# Mutating a helical minibinder against a Nocardia PE domain-containing protein

Target sequence: MAQKVTIDYGQADIAAFKQGALSGHIKFDPDVVDDMVRVYDDLIDGLQKEIKSIEKITNVNNFGGFPSTQQLAEGFGRKADEYATVLKQFVVGATQLQEAYLIAGGKIKDAEAKNAQLIRIAGEGNPAQ

Starting binder sequence: DEKEKLKEALRRFAERFAEKMLEALKEFRKWFISDDDDDESGEKIVEKVEEISKKWDEVIEEL

Predicted structure:
Amino acid sequence: MAQKVTIDYGQADIAAFKQGALSGHIKFDPDVVDDMVRVYDDLIDGLQKEIKSIEKITNVNNFGGFPSTQQLAEGFGRKADEYATVLKQFVVGATQLQEAYLIAGGKIKDAEAKNAQLIRIAGEGNPAQ
Amino acid sequence: DEKEKLKEALRRFAERFAEKMLEALKEFRKWFISDDDDDESGEKIVEKVEEISKKWDEVIEEL
């Protein structure tokens, strides 16, 4: 029996932070915001590459047809799906942090671009509801 | 000050995010990277998490 894997990295706290930043009571230095966004861009790129690597494994479930690996093959498929799901959640979390930073730095157009990216990512790994 | 409380909350969130990410990476990579071929993408992610943490410490007082 498999269950969806959901990492609680503080999603509700990010949402509260974004609302606080939108209220205009908080102003971060825009240059510092840009630096943090850039570092998170690099993290997201690394996570995306890892997701692609894992998706190759799930697409090629036959590890050369080894009879002794049939039980591991079933476990690998399930674990690969879980890992990809978790990695996508971390991409979502990192993107949400970037969006929150951009809002707090007054960079609303850039925040909208991150939100569009977030919606795309969330739709792939965890359908928005 | 509410800005300072928000900065502290954001810092704690980022630390928890990084902790959960590193923990999950270790857990899942055991299934797919079995020893010496523990590769560059996982290590690069760890390096970026460390870079973020260091950057975070530098910039939190300027935010």

The target was a PE domain-containing protein from Nocardia, possibly just one domain of it. The 63-residue binder laid two helices across a long, mostly helical site. Helix 1 ran from target Ile26 and Phe28, past Tyr9 and Phe90, to Tyr83 and Phe76. Helix 2 returned along target Glu50, Leu43, Asp42 and Met36.

All structures and binding changes here were computed, not measured in the lab. Each trial started from the best design so far, called the working design, and only predicted improvements were carried forward.

## Trial 1: D38I/S41R

In helix 2, binder Asp38 had no steady contact, and Ser41 hydrogen-bonded to target Glu50. Predicted binding after D38I/S41R improved, and both mutations were kept.

Ile38 settled against target Ser53, Ile54 and Ile57, while Arg41 lay along target Lys49 and Glu50 and hydrogen-bonded to Ser53. Covering hydrophobic surface and placing a positive charge near a glutamate could each have helped.

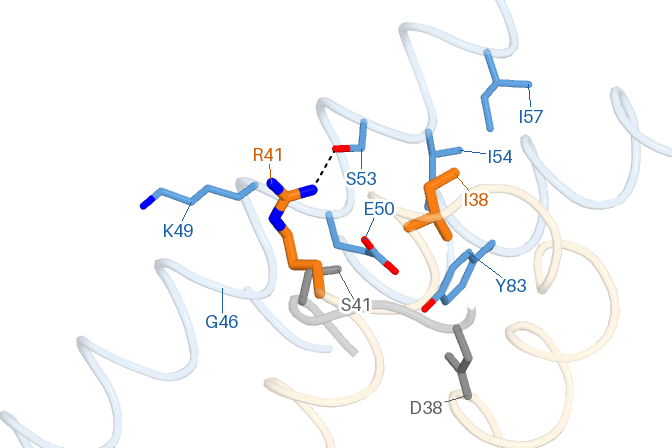
D38I/S41R near target Glu50, Ser53, Ile54 and Ile57, with old side chains gray, new ones orange and target residues blue. Only one of the repeated predictions is pictured each time, with dashes for its possible hydrogen bonds; some don't hold up in repeat predictions, and the text doesn't count them.

## Trial 2: F28Y

Binder Phe28, in helix 1, rested on target Lys79, Glu82, Tyr83 and Val86. Think of F28Y as a neutral mutation for predicted binding.

The added hydroxyl hydrogen-bonded to target Glu82, but the Lys79 contact disappeared, perhaps an even trade. The working design retained phenylalanine.

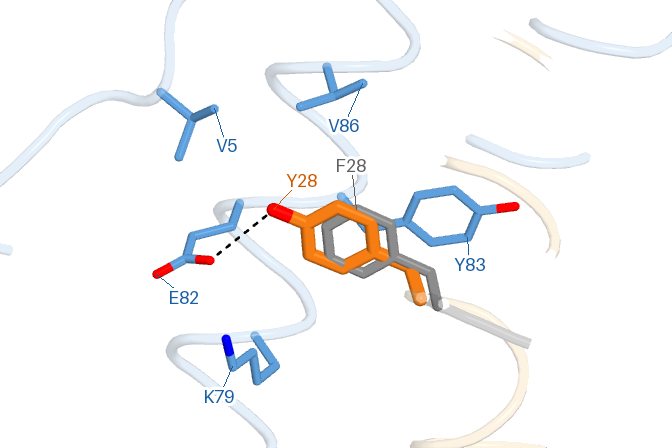
F28Y beside target Lys79, Glu82, Tyr83 and Val86.

## Trial 3: F13W/F28K/D35N/I45T

Binder Phe13 touched a target patch including Tyr9, Ile14 and Leu97. Binder Phe28, Asp35 and Ile45 met target Tyr83, Ile57 and Leu47, respectively. According to the prediction, these mutations made the binder far worse at holding the target.

No reliable complex emerged. Replacing an aromatic ring with lysine beside target Lys79 was one plausible cause among several.

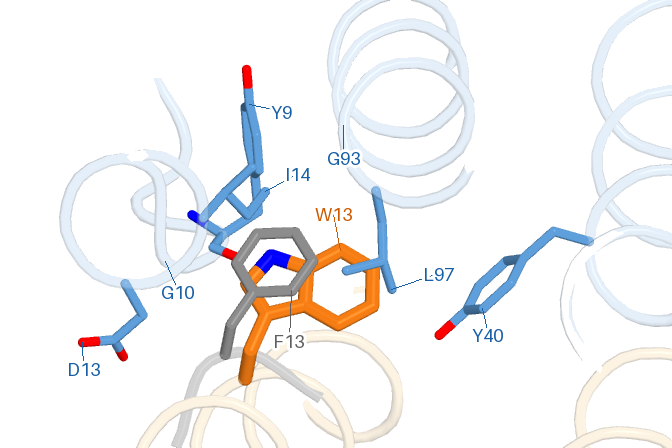
F13W among target Tyr9, Ile14 and Leu97.

## Trial 4: K3M/F28A

In helix 1, binder Lys3 grazed target His25, while binder Phe28 covered the target patch around Tyr83. With K3M/F28A engineered in, the target was predicted to find the binder a much looser partner.

The variant could not be placed with confidence. Shrinking a well-packed ring to a methyl seemed the likelier culprit, though it was not tested alone.

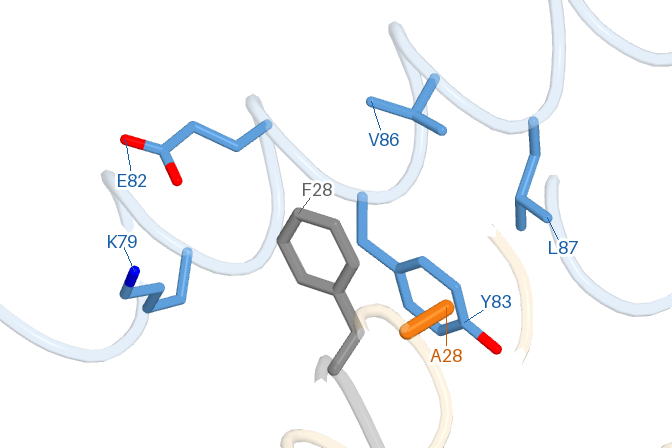
F28A, laid onto the earlier design's pose, near target Glu82, Tyr83 and Val86.

## Trial 5: F32H/D35L

Binder Phe32, late in helix 1, sat against target Lys79, Ala80 and Tyr83, and Asp35 in the binder's loop touched target Ile57. Given F32H/D35L, the variant was expected to fall far short of the working design in binding.

Its binding mode was uncertain. Histidine is smaller and more polar than phenylalanine, and may have suited this patch poorly.

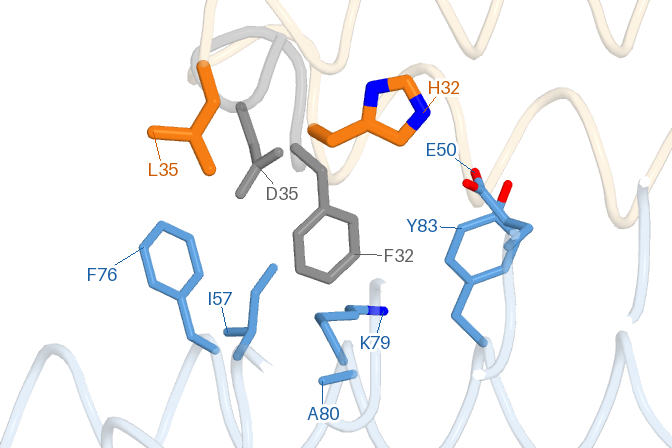
F32H/D35L, laid onto the earlier design's pose, near target Ile57, Ala80 and Tyr83.

## Trial 6: F32H/I45V

Binder Phe32, beside target Ala80, was now changed along with Ile45, which contacted target Gly46, Leu47 and Glu50. Modelled binding after F32H/I45V deteriorated sharply.

Again there was no trustworthy pose. Two large losses sharing F32H cast suspicion on the histidine without clearing its companions.

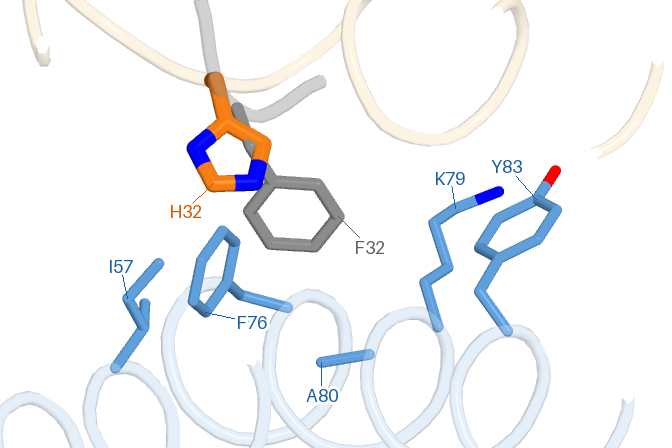
F32H beside target Phe76, Lys79, Ala80 and Tyr83.

## Trial 7: I45L

Binder Ile45, in helix 2, lay over target Gly46, Leu47 and Glu50. Think of I45L as a predicted upgrade to binding, and it joined the working design.

Leu45 touched the same residues, so its contacts did not explain the gain. Leucine branches farther from the backbone and generally favors helices more than isoleucine, which may have improved the fit.

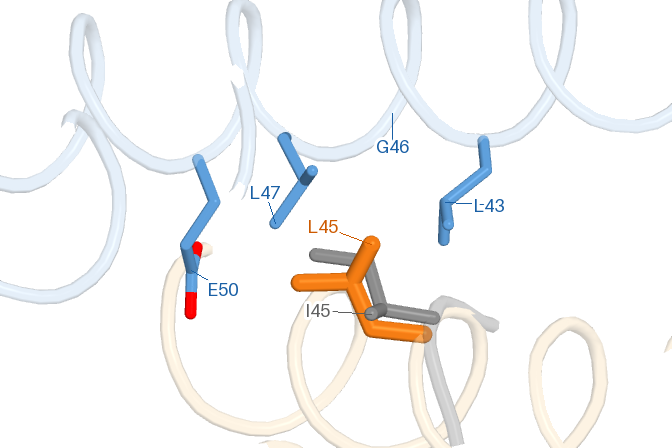
I45L against target Gly46, Leu47 and Glu50.

## Trial 8: W31F

Binder Trp31, in helix 1, leaned on target Phe76 and Lys79. According to the prediction, W31F made the binder no better or worse at holding the target.

The smaller ring reached only target Lys79, suggesting that this position's contact with Phe76 contributed little. Tryptophan stayed.

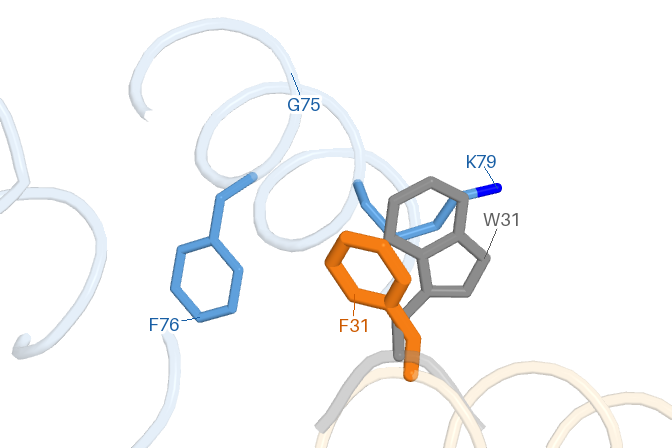
W31F near target Gly75, Phe76 and Lys79.

## Trial 9: L6I/M21L

In helix 1, binder Leu6 touched target Phe17, Ile26 and Phe28, and binder Met21 touched target Leu43, Leu47 and Phe90. With L6I/M21L built in, the target was predicted to find the binder a tighter partner. Both were adopted.

Ile6 met target Phe17, Gly20 and Ile26, and Leu21 retained target Leu43 and Phe90. Leucine may have filled this hydrophobic spot with less flexibility than methionine, but neither mutation was isolated.

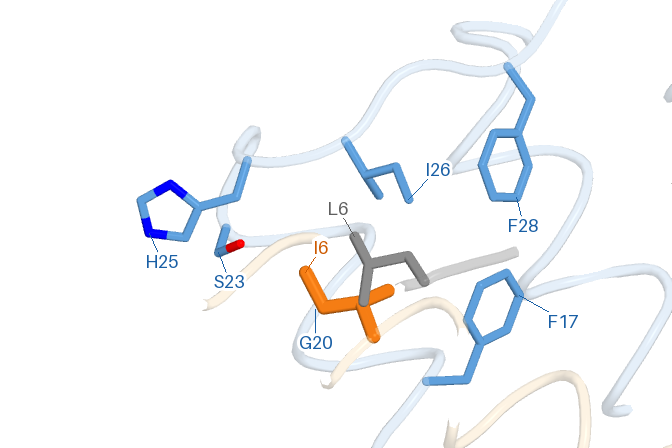
L6I among target Phe17, Gly20, Ile26 and Phe28.

## Trial 10: A9K/F32M

Binder Ala9 faced target Phe17, while binder Phe32 contacted target Ile57, Lys79, Ala80 and Tyr83. Given A9K/F32M, the variant was expected to trail the working design badly in binding.

The model found no dependable arrangement. A long, charged lysine may have crowded target Phe17, or methionine may have been a poor substitute for a flat ring.

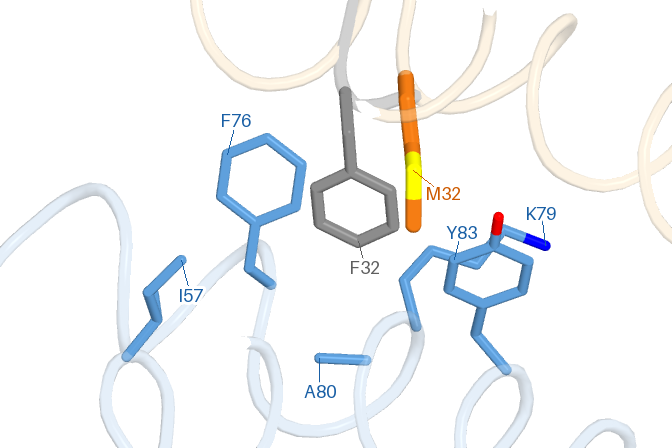
F32M near target Ile57, Lys79, Ala80 and Tyr83.

## Trial 11: L63N

Leu63, the binder's last residue, rested on target Phe28. Computed binding after L63N deteriorated.

Asn63 made no lasting contact. The leucine probably supplied useful hydrophobic cover for the target's ring, which a small polar amide could not provide.

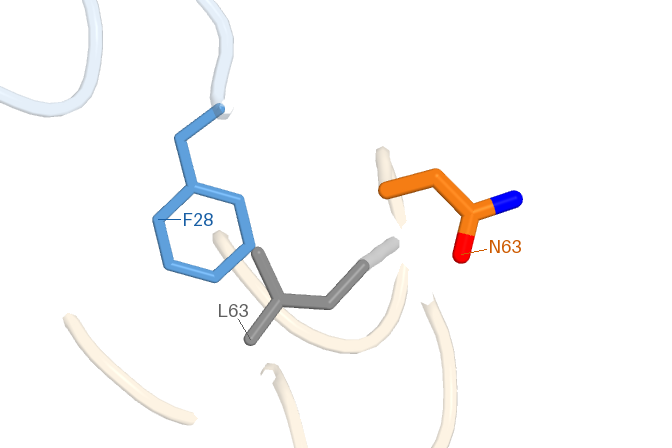
L63N beside target Phe28.

## Trial 12: R41D/V49F

In helix 2, binder Arg41 formed a salt bridge with target Glu50 and a hydrogen bond with Ser53, while binder Val49 brushed target Leu43. Think of R41D/V49F as a major downgrade to predicted binding.

Asp41 kept the hydrogen bond but put a negative charge beside target Glu50, and Phe49 found no steady partner. Repulsion was a likely contributor, though the bulky ring may also have disturbed packing.

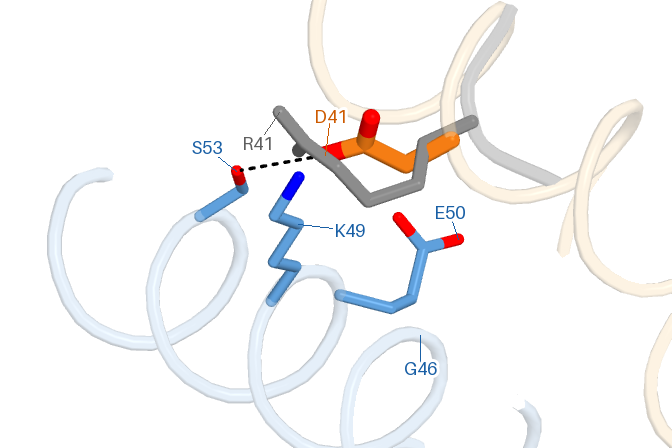
R41D near target Lys49, Glu50 and Ser53.

## Trial 13: L21F/F28W

Binder Leu21 contacted target Leu43 and Phe90, and binder Phe28 occupied the patch around target Tyr83. According to the prediction, L21F/F28W made the binder much worse at holding the target.

Yet Phe21 added target Leu47, and Trp28 reached target Val5 and hydrogen-bonded to Glu82. Meanwhile, binder Phe17 lost target Gly93 and Ala94, so the larger rings may have pried neighboring surfaces apart.

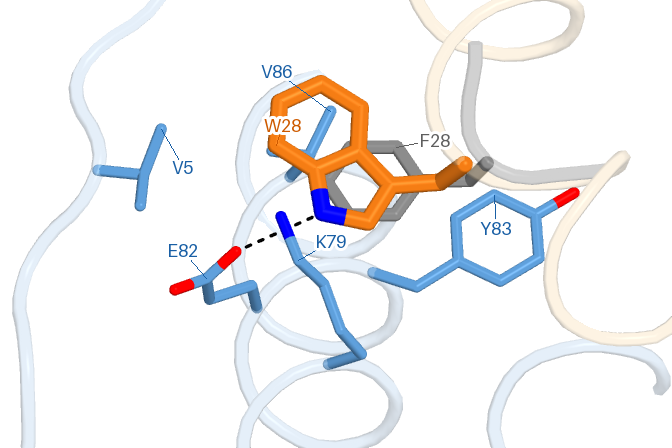
F28W among target Val5, Glu82, Tyr83 and Val86.

## Trial 14: F13Y/K55E

Binder Phe13 touched target Tyr9, Gly10, Ile14 and Leu97, and binder Lys55 formed a salt bridge with target Asp35. With F13Y/K55E introduced, the target was predicted to find the binder a far looser partner.

The pose was too uncertain to read. Reversing the charge opposite an aspartate or burying a hydroxyl could each have been responsible.

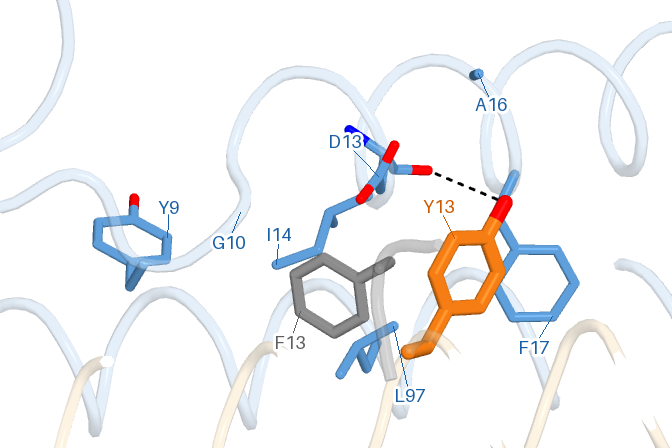
F13Y near target Tyr9, Ile14 and Leu97.

## Trial 15: F13I/F28Y/G42I/W56I

Binder Phe13 and Phe28 sat by target Ile14 and Tyr83, respectively. In helix 2, Gly42 skimmed target Glu50, and Trp56 touched target Met36, Leu97 and Tyr101 and hydrogen-bonded to Tyr40. Given these mutations, the variant was expected to surpass the working design in binding, and all four were kept.

Tyr28 hydrogen-bonded to target Glu82, and Ile42 reached target Tyr83. Ile13 touched only target Asp13, while Ile56 met target Met36, Val39 and Tyr40. Replacing glycine may also have steadied helix 2, but the credit could not be divided here.

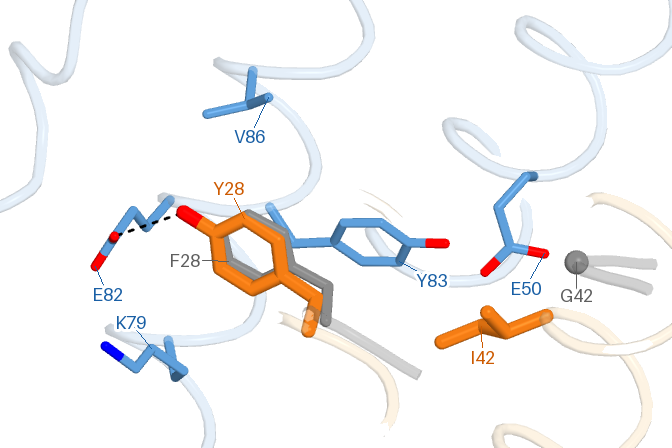
F28Y/G42I near target Glu50, Glu82 and Tyr83.

## Trial 16: I6S/R16Y

Binder Ile6 touched target Ile26, and binder Arg16 formed a salt bridge with target Asp8 while lying on Tyr9 and Gly10. Predicted binding after I6S/R16Y declined.

Ser6 contacted target Ile26 and Phe28, and Tyr16 hydrogen-bonded to target Asp8. Losing the charge pair, the hydrophobic bulk at position 6, or both probably outweighed the new contacts.

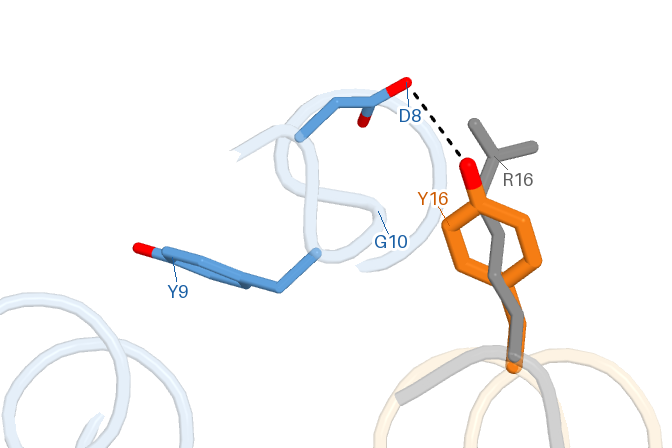
R16Y beside target Asp8, Tyr9 and Gly10.

## Trial 17: Y28F

Binder Tyr28 lay against target Lys79, Glu82, Tyr83 and Val86, with a hydrogen bond to Glu82. Think of Y28F as a large downgrade to modelled binding.

Phenylalanine kept those neighbors but lost the hydrogen bond, suggesting that the hydroxyl mattered here. Since adding it was neutral in trial 2, its value apparently depended on the mutations acquired in between.

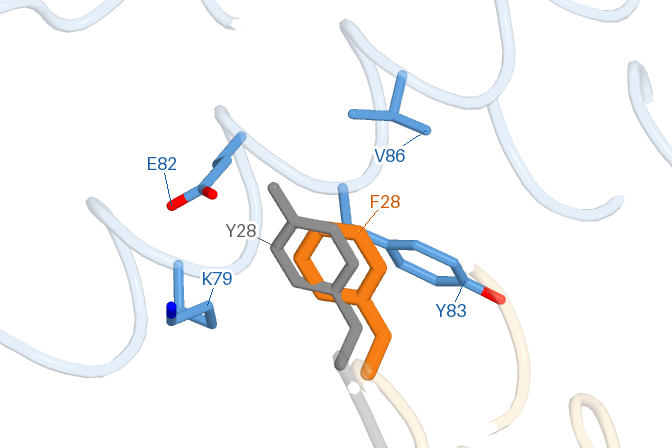
Y28F against target Lys79, Glu82, Tyr83 and Val86.

## Trial 18: L10I/F32N/I42L/E62D

Binder Leu10 touched target Phe17, Phe28 and Tyr101, and binder Phe32 touched target Phe76, Lys79, Ala80 and Tyr83. Binder Ile42 and Glu62 met target Tyr83 and Val32, respectively. According to the prediction, this set left the binder far worse at holding the target.

Asn32 had no stable contact, Ile10 lost target Tyr101, and Leu42 and Asp62 made only glancing contacts. The emptied patch at position 32 was a plausible cause, though all four sites loosened.

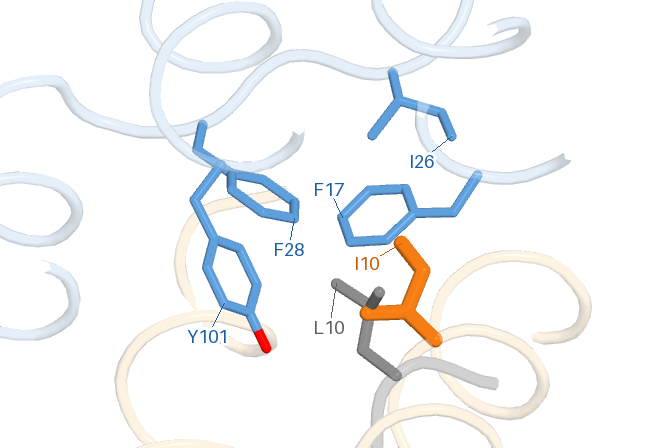
L10I among target Phe17, Phe28 and Tyr101.

## Trial 19: D35Y

Asp35, in the binder's loop, only just reached target Phe76. With D35Y engineered in, the target was predicted to find the binder an essentially unchanged partner.

Tyr35 rested against target Phe76, but an extra contact from the loop apparently added little. Aspartate stayed.

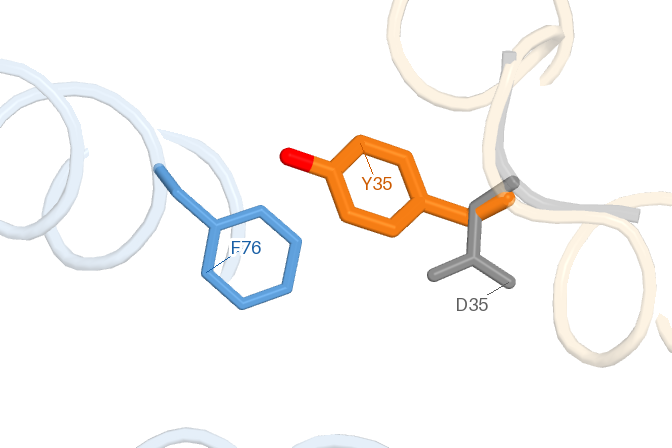
D35Y beside target Phe76.

## The final design

The best design came from trial 15 and carried L6I/F13I/M21L/F28Y/D38I/S41R/G42I/I45L/W56I. It was predicted to bind far better than the starting binder, with a confidently modelled interface.

Final binder sequence: DEKEKIKEALRRIAERFAEKLLEALKEYRKWFISDDDIDERIEKLVEKVEEISKKIDEVIEEL

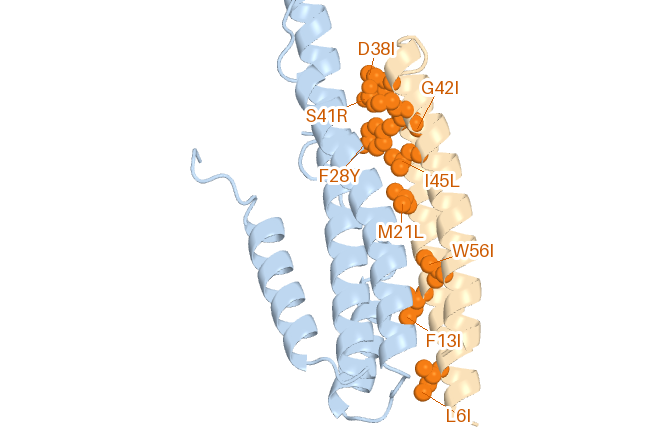
The final complex, with the target pale blue, the binder pale orange and side chains that differ from the start as orange spheres.

## What this target wants from a binder

The predictions favored a long hydrophobic face on helix 1. Binder Leu10 met target Phe17, Phe28 and Tyr101, binder Phe17 and Leu21 shared target Phe90, and binder Tyr28 and Phe32 shared target Tyr83. In the final setting, position 28 preferred tyrosine, probably for its hydrogen bond to target Glu82. Every variant that replaced binder Phe32 fared far worse, although each carried other mutations.

On helix 2, the favored designs had aliphatic side chains: Ile38 by target Ile54 and Ile57, Ile42 by target Tyr83, Leu45 over target Gly46, and Ile56 by target Met36. Terminal Leu63 covered target Phe28. Positive binder residues Arg16, Arg41 and Lys48 paired with target Asp8, Glu50 and Asp42, respectively.

The predictions argued against polar replacements at hydrophobic contacts, acids at binder positions 41 and 55, and enlarging positions 21 and 28 together. Most of those warnings came from combined mutations, so they remained inferences. Overall, fit and matching charge seemed to count for more than simply adding contacts.